Biochemist: The target is a bacterial ATP-binding protein, or possibly one domain of it, and the binder is an 82-residue minibinder.

Target: MGKITSPAEMDQLEKLILFVTKHAKDAGYNPRRVREIELATEEALVNIFHYAYPGAAGVVRVACEKTDDEFLVEISDDGIPFNVLVLPDPDLSLDISERDPGGLGVFFMKKMADNYRYRRDKDSNVLTLEFRKTQKG

Starting design: MTREEFLELSREVLVEQFVKLGFSRKKSEEYADELVDGEAGALSNLEAFMYVFVDFFEKHDLPTPISPSYVVEQAVERYKNR

Predicted starting complex, target first:
Amino acid sequence: MGKITSPAEMDQLEKLILFVTKHAKDAGYNPRRVREIELATEEALVNIFHYAYPGAAGVVRVACEKTDDEFLVEISDDGIPFNVLVLPDPDLSLDISERDPGGLGVFFMKKMADNYRYRRDKDSNVLTLEFRKTQKG
Amino acid sequence: MTREEFLELSREVLVEQFVKLGFSRKKSEEYADELVDGEAGALSNLEAFMYVFVDFFEKHDLPTPISPSYVVEQAVERYKNR
Repeated sequence: MGKITSPAEMDQLEKLILFVTKHAKDAGYNPRRVREIELATEEALVNIFHYAYPGAAGVVRVACEKTDDEFLVEISDDGIPFNVLVLPDPDLSLDISERDPGGLGVFFMKKMADNYRYRRDKDSNVLTLEFRKTQKG
Repeated sequence: MTREEFLELSREVLVEQFVKLGFSRKKSEEYADELVDGEAGALSNLEAFMYVFVDFFEKHDLPTPISPSYVVEQAVERYKNR
């Protein structure tokens, strides 16, 4: 599939998302699934932009892979160790109008992806999101 | 904040986002109104709220979705600054 590296900054978000969009479309994913892939990836990237490089500049890397059954988005940074997947789920009983927005992005990312995993690979955080072509259950 | 206040602020955020994406003011307001109508039916369910956005962008074949978490964050920020 492909790989892109960019500064870990909000002004790079559209470029990074368009890269993922192109590869998801090329892999044969339908329009609805492409929108889900985009939103999940956006939420993952925003977390990296906020947390990976406190007080410093850094890079983010996005790689797309395809298997027969799945599309994979791998997002990595060289920032401080941070496993976004251990953040607590938001309180599902609260009305949108009454809640702090913290944690919503990670929740949405987890709902859109069919699977997700984190590893610390030497000096890098690596988050992998997996998306099946078929409708998830 | 009340549901009505949230929906008003969400509409403001959405109009601005659609204008930034290059739509006319009129079209941006039409899109924002449609999206807010969807939001109003989903305020008590996070997953349903998220899918209001997915459904909207798929329906209109828009190239870059507006994140539901972003809309909530901006609405809360505006409410705090009133």

How does the binder sit?

Structural biologist: Every structure and effect on binding here is computed, not measured. The binder's third and fourth helices supply most contacts. Its Leu46 nestles among the target's Pro90, Leu92, Ile96, Arg99, Leu104 and Phe107, while its Met50 lies against target Phe108, Lys111 and Met112. Binder Asp55 and Glu58 pair with target Arg32, and the loop between those helices runs along the target helix carrying Arg35, Glu38 and Glu43.

Biochemist: Take the binder edit p.Val72Gly first: predicted gain, loss, or wash?

Structural biologist: A wash, so the starting design remains the running best. In the fourth helix, Val72 rests on target Ile96 and Leu104, whereas glycine only grazes target Pro101. Contacts appearing elsewhere, such as binder Met50 with target Leu39, may compensate.

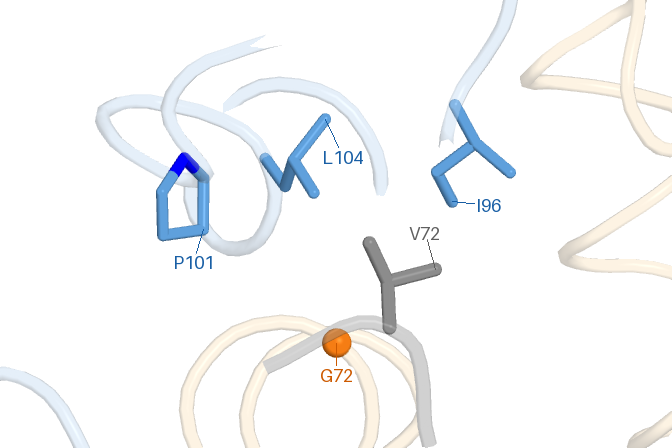
The p.Val72Gly site with target Ile96, Pro101 and Leu104; close-ups show the old side chain gray, the new one orange and target residues blue. These views use one predicted model apiece and draw its polar contacts as dashes; only those that persist from model to model count as bonds in the text.

Biochemist: After p.Glu73Ser, is the binder predicted to attach better?

Structural biologist: Yes, and this mutant becomes the running best. Both side chains touch target Pro101 from the fourth helix. Nearby, binder Ser69 adds a backbone hydrogen bond to target Glu43, and binder Tyr70 reaches target Met10. A small, uncharged residue may let the helix settle more favorably.

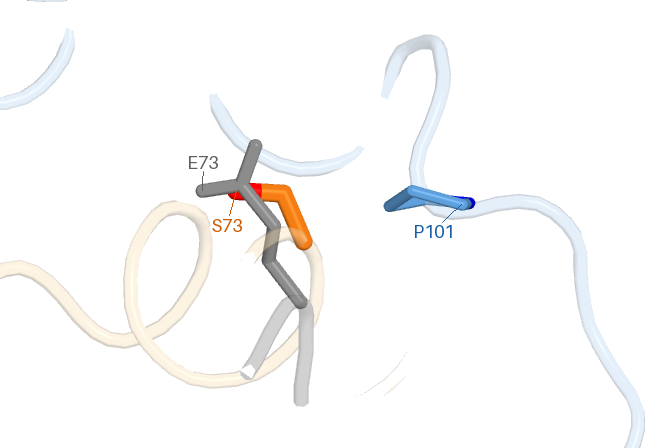
The p.Glu73Ser edit beside target Pro101.

Biochemist: With p.Phe49Tyr added, would you expect a stronger or weaker binder?

Structural biologist: Stronger, by prediction, and the edit is kept. Either ring leans from the third helix onto target Ile96. The new hydrogen bond is elsewhere, between binder Thr64 and target Glu38, so the contacts don't directly explain why the hydroxyl helps.

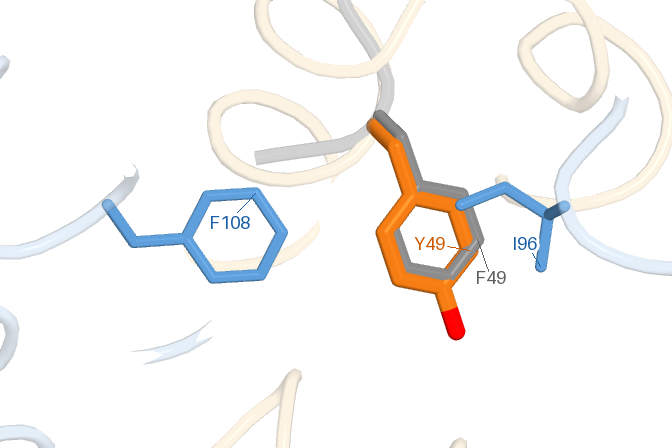
The p.Phe49Tyr edit with target Ile96 and Phe108.

Biochemist: Rate p.Leu43Tyr as positive, negative, or null for predicted affinity.

Structural biologist: Null, most likely, so leucine stays. This binder loop position keeps its packing and backbone hydrogen bond with target Ile96, and tyrosine also touches target Asp95 and hydrogen-bonds to target Ser97. But binder Arg3 loses its salt bridge to that aspartate, so gains and losses may cancel.

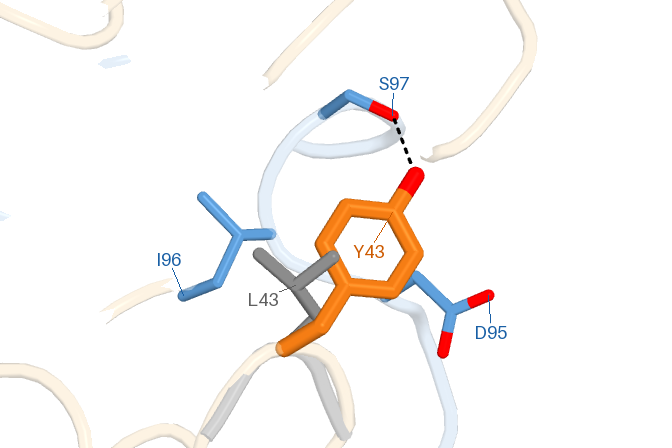
The p.Leu43Tyr edit with target Asp95, Ile96 and Ser97.

Biochemist: Is the p.Pro65Ser mutant predicted to be worse at binding than the running best?

Structural biologist: Yes, worse, and it is dropped. The loop proline lies against target Glu14. Serine instead hydrogen-bonds to target Arg35 and Glu38 and touches Leu39, while binder Pro63 leaves target Leu18. The new polar bonds apparently don't repay the lost packing.

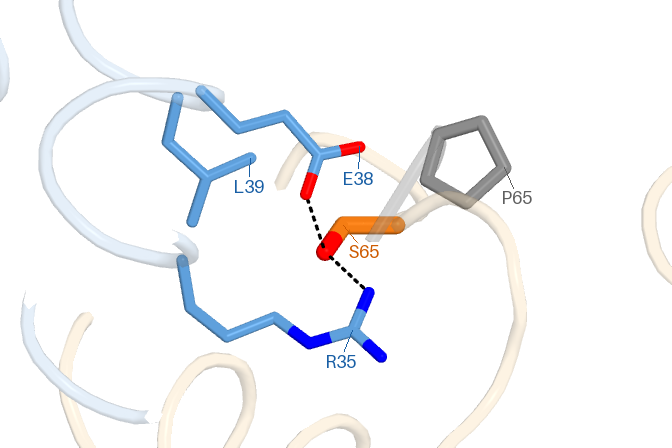
The p.Pro65Ser edit with target Arg35, Glu38 and Leu39, the old binder overlaid on the new pose.

Biochemist: Is the mutant with p.Leu46Lys and p.Leu62Met expected to bind less well?

Structural biologist: Yes, less well, so neither is kept. Lysine hydrogen-bonds to the target backbone at Asp91 and Leu94, but gives up leucine's contacts with target Leu92 and Arg99. In the loop, Met62 preserves the backbone bond to target Arg35. I suspect the charge in a greasy pocket, though the edits aren't separated.

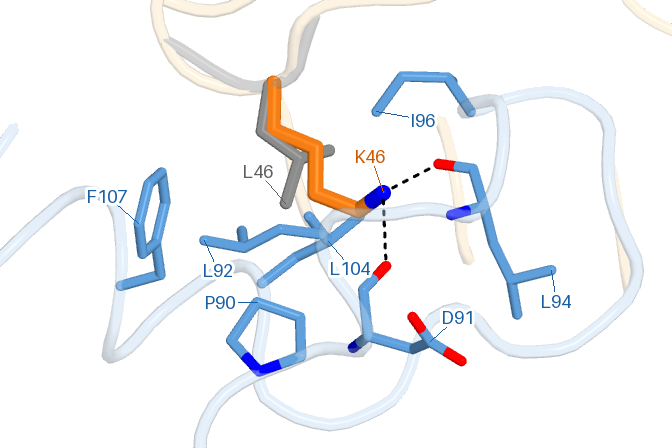
The p.Leu46Lys edit amid target Pro90, Asp91, Leu92, Leu94, Ile96, Leu104 and Phe107.

Biochemist: Quick check on p.Leu43His: gain, loss, or wash?

Structural biologist: A predicted loss, so leucine stays. Histidine retains the backbone bond to target Ile96, but its side chain shifts to target Asp95, which loses its packing with binder Arg3. Leucine and tyrosine both pack against the target's Ile96, suggesting that this nonpolar contact matters.

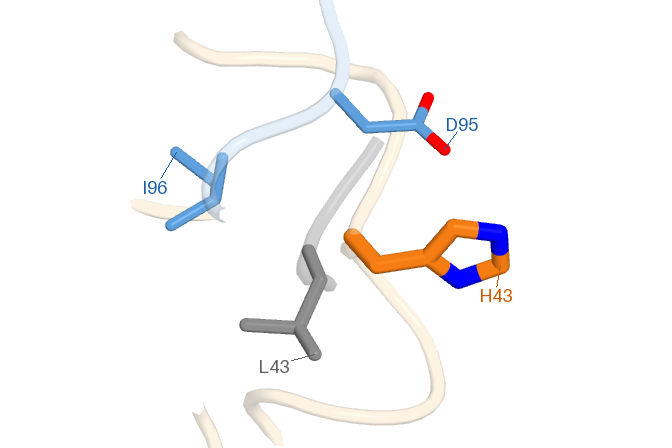
The p.Leu43His edit with target Asp95 and Ile96.

Biochemist: With p.Pro63Tyr and p.Ser67Val together, does the modelled binder attach better?

Structural biologist: No, less well, and both are dropped. In the loop, Tyr63 keeps proline's contact with target Leu18 and adds Glu38. Val67 touches target Glu42, Glu43 and Val46, but cannot make serine's hydrogen bond to Glu43. Binder Thr64 also loses its bonds to target Glu38. Lost hydrogen bonding could be the cost, with either edit responsible.

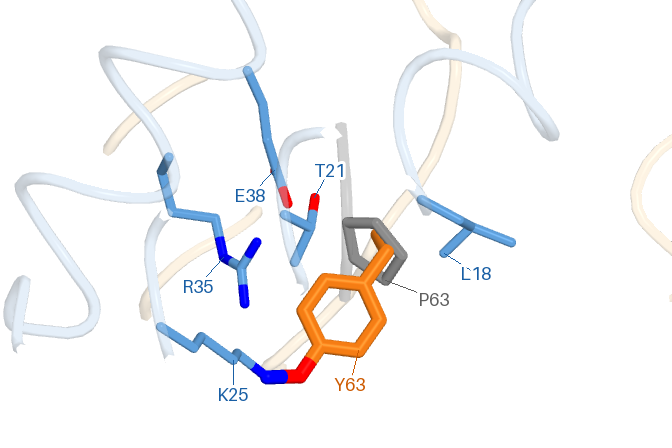
The p.Pro63Tyr edit with target Leu18, Thr21, Lys25, Arg35 and Glu38.

Biochemist: Would p.Ser44Gly with p.Thr64Leu make a stronger or weaker binder?

Structural biologist: Stronger in the prediction, and this is the new running best. Loop position 44 only brushes the target either way. Leu64 gives up threonine's side-chain hydrogen bond to target Glu38, keeps the backbone one, and packs against target Arg35, Glu38 and Leu39. Leucine suits the nonpolar stems of those charged residues, but neither edit can take sole credit.

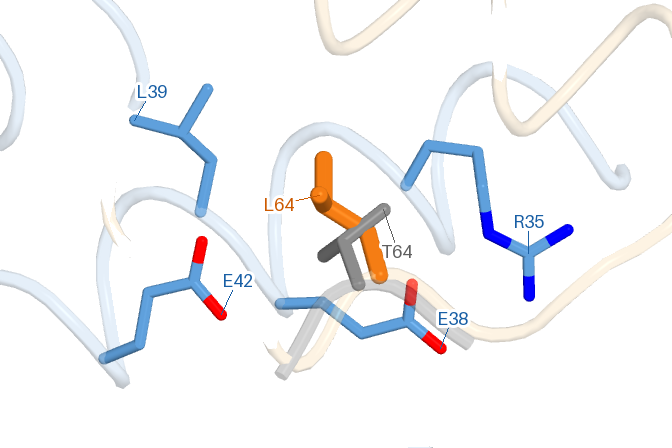
The p.Thr64Leu edit with target Arg35, Glu38, Leu39 and Glu42.

Biochemist: How does p.Met1Gln rate for computed affinity: positive, negative, or null?

Structural biologist: Null, most likely, and it isn't kept. The binder's terminal methionine only skims target Ser97 and Glu98, and glutamine makes no lasting contact, so there seems little to lose.

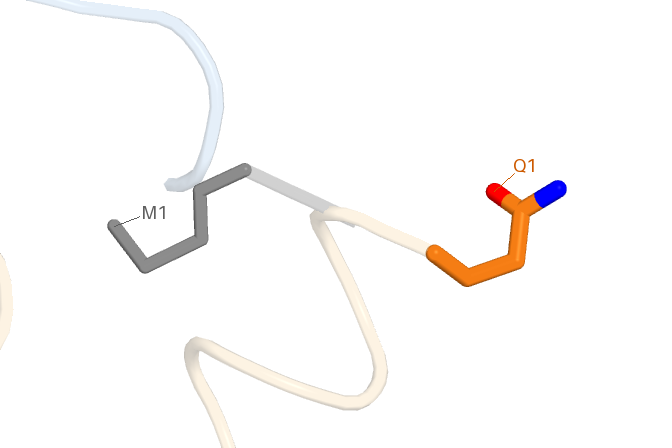
The p.Met1Gln edit, the old binder overlaid on the new pose, with no target residue near enough to draw.

Biochemist: Is the mutant carrying p.Phe57Leu and p.Pro63Ala worse at binding than the running best?

Structural biologist: Yes, predicted to be far worse, so it is discarded. On the third helix, Leu57 packs against target Arg35 and Leu39, where phenylalanine hardly reached Arg35. But Ala63 loses proline's hold on target Leu18, and binder Leu64 stops packing against target Glu38. A looser loop is plausible, though either edit could cause it.

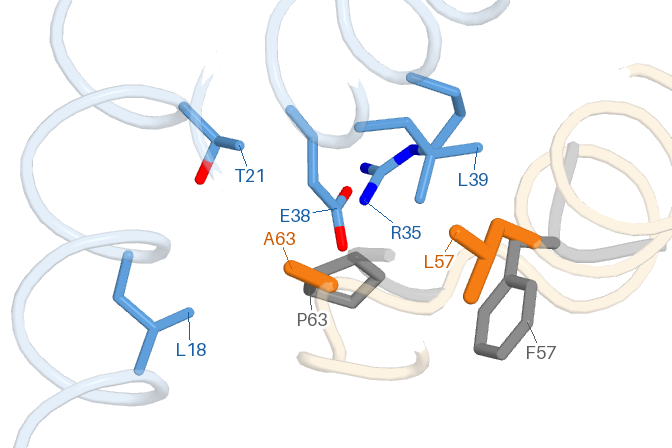
The p.Pro63Ala and p.Phe57Leu edits with target Leu18, Thr21, Arg35, Glu38 and Leu39.

Biochemist: Is the p.Met50Lys mutant expected to bind less well?

Structural biologist: Yes, far less well, and methionine stays. Lysine touches the same target residues, Phe108, Lys111 and Met112, but brings a positive charge to a largely hydrophobic patch beside another lysine. Burial of that charge and repulsion probably both hurt. Binder Leu46 also loses target Ile96.

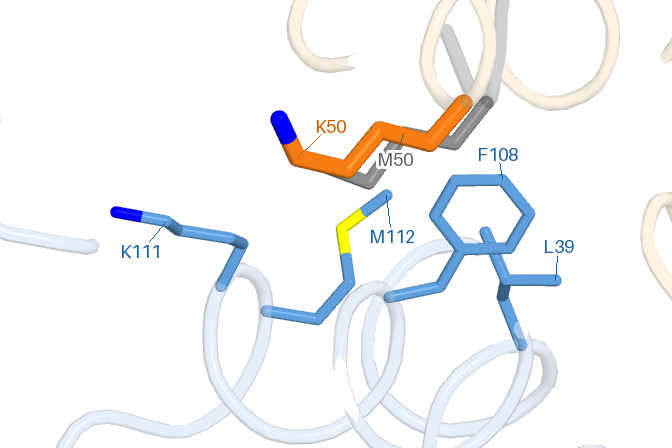
The p.Met50Lys edit with target Leu39, Phe108, Lys111 and Met112.

Biochemist: And p.Glu58Asp: gain, loss, or wash?

Structural biologist: A large predicted loss, so glutamate stays. From the third helix, Glu58 both lies along target Arg32 and forms a salt bridge with it. Aspartate still touches the arginine but loses the bridge, presumably because it is a methylene shorter. Binder Pro63 also slips off target Leu18.

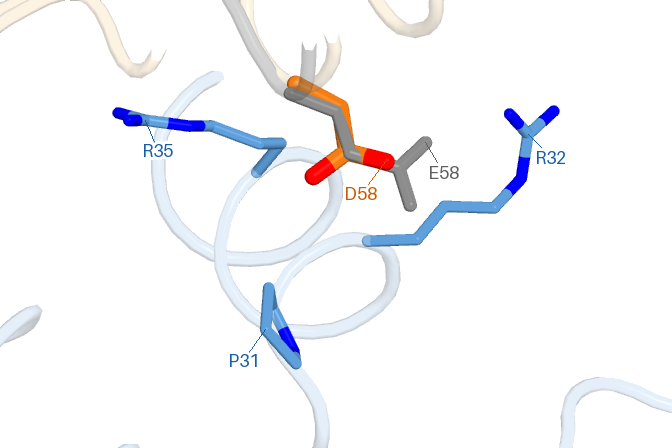
The p.Glu58Asp edit with target Pro31, Arg32 and Arg35.

Biochemist: Does p.Pro65Ile make the modelled binder attach better?

Structural biologist: No, about as before, and proline stays. Proline now rests on target Glu14 and Ile17, and isoleucine extends this to target Leu13 and Leu18. Given the earlier serine result, nonpolar packing seems to matter here more than the ring itself, though extra bulk brings no clear benefit.

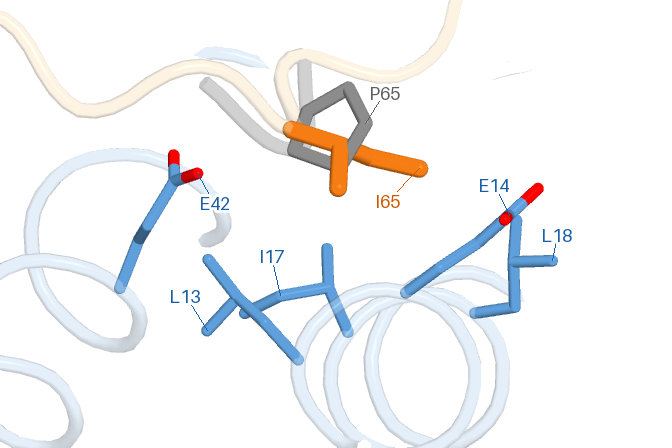
The p.Pro65Ile edit with target Leu13, Glu14, Ile17, Leu18 and Glu42.

Biochemist: Would you call the mutant with p.Gly44His and p.Asp55Gln stronger or weaker?

Structural biologist: Neither; predicted binding is comparable, and the running best stands. Histidine, like glycine, only grazes target Asp95. Gln55 loses aspartate's salt bridge to target Arg32, while binder Tyr51 gains a hydrogen bond to target Glu36. This bridge looks more dispensable than the one from binder Glu58, although compensation is possible.

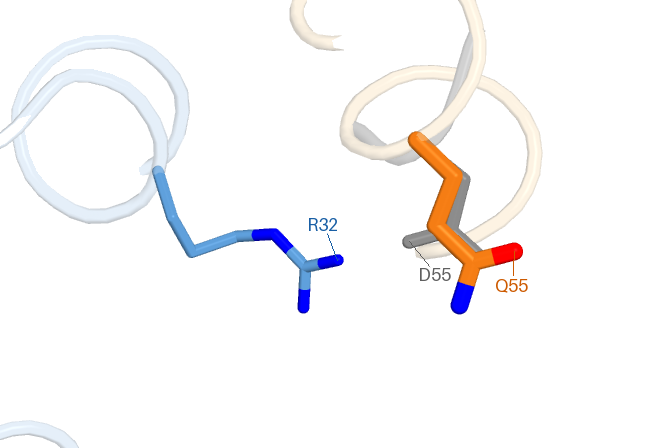
The p.Asp55Gln edit beside target Arg32.

Biochemist: Is p.Val54Lys positive, negative, or null for predicted affinity?

Structural biologist: Strongly negative, most likely, so it is dropped. On the third helix, valine packs against target Arg32 and Glu36. Lysine forms a salt bridge with that glutamate but puts its charge near the arginine, which loses its bridge to binder Asp55. Repulsion and crowding probably outweigh the new pairing.

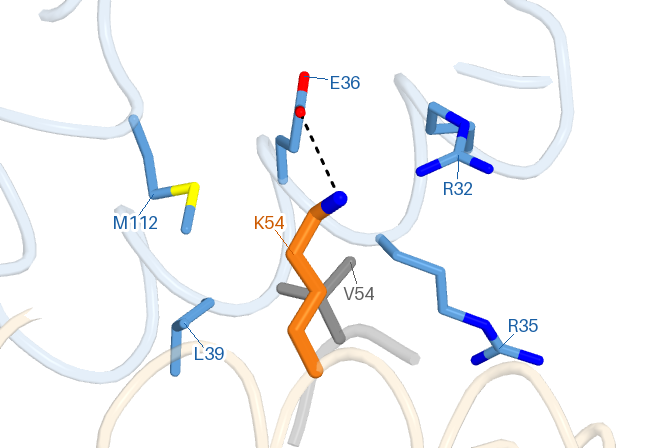
The p.Val54Lys edit with target Arg32, Arg35, Glu36, Leu39 and Met112.

Biochemist: Is the p.Glu47Met mutant predicted to be worse than the running best?

Structural biologist: No, they're comparable, and glutamate stays. In the running best, this third-helix residue is only marginally in contact with target Phe107 and Lys111. Methionine packs against both, but that extra contact apparently counts for little.

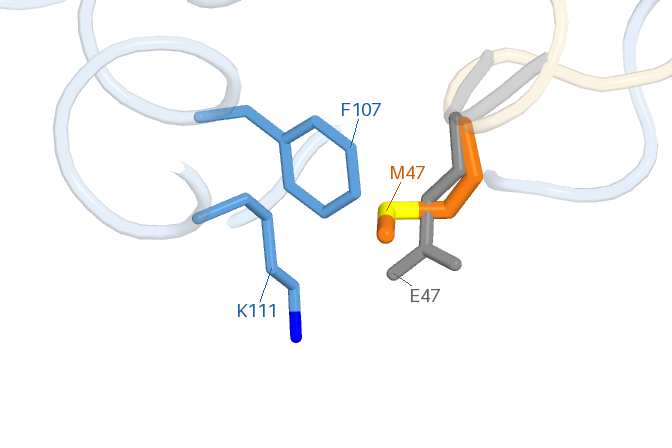
The p.Glu47Met edit with target Phe107 and Lys111.

Biochemist: With p.Glu47Asp and p.Pro63Lys, is the mutant expected to bind less well?

Structural biologist: Yes, far less well, and neither is kept. Asp47 gains a salt bridge to target Lys111, and Lys63 still touches target Leu18, yet binder Leu64 loses its backbone bond to target Glu38. Removing the proline may unsettle the loop, but the aspartate could also contribute.

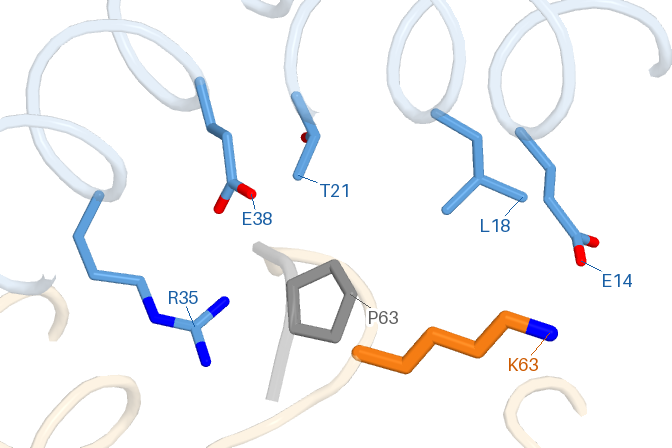
The p.Pro63Lys edit with target Glu14, Leu18, Thr21, Arg35 and Glu38.

Biochemist: Which design is best overall?

Structural biologist: The one carrying p.Glu73Ser, p.Phe49Tyr, p.Ser44Gly and p.Thr64Leu. It is predicted to bind far better than the starting design, with a confidently modelled interface.

Final design: MTREEFLELSREVLVEQFVKLGFSRKKSEEYADELVDGEAGALGNLEAYMYVFVDFFEKHDLPLPISPSYVVSQAVERYKNR

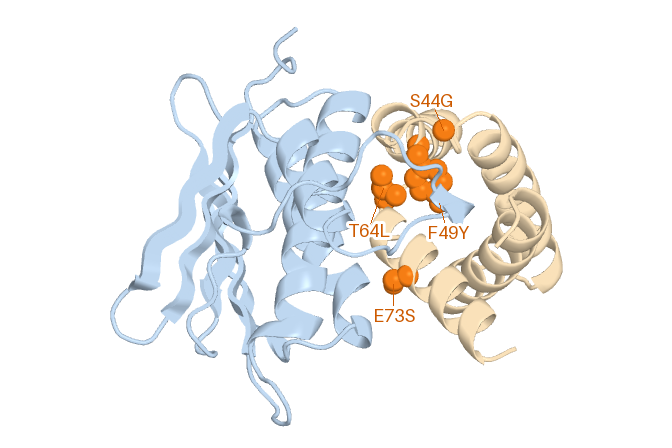
The final complex, with the target pale blue, the binder pale orange and side chains that differ from the start as orange spheres.

Biochemist: What does this target want from a binder?

Structural biologist: The predictions favor uncharged, hydrophobic side chains over the target's Ile96, Leu104, Phe107, Phe108 and Met112. On the binder, that means Leu46, Met50, Tyr49, and leucine or tyrosine at 43. They also favor small Ser73 beside target Pro101. At target Arg32, they prefer binder Glu58, long enough for a salt bridge, with compact, neutral Val54 alongside.

In the binder's loop, they favor nonpolar packing at 65, toward target Glu14 and Ile17. Leu64, Pro63 and the hydrogen-bonding Ser67 also look worth keeping, though the evidence for each comes from paired edits.

They disfavor lysine at binder positions 50 and 54, and possibly 46, along with histidine at 43, aspartate at 58 and serine at 65. A new hydrogen bond or salt bridge is no sure predicted gain when it costs packing or puts like charges together.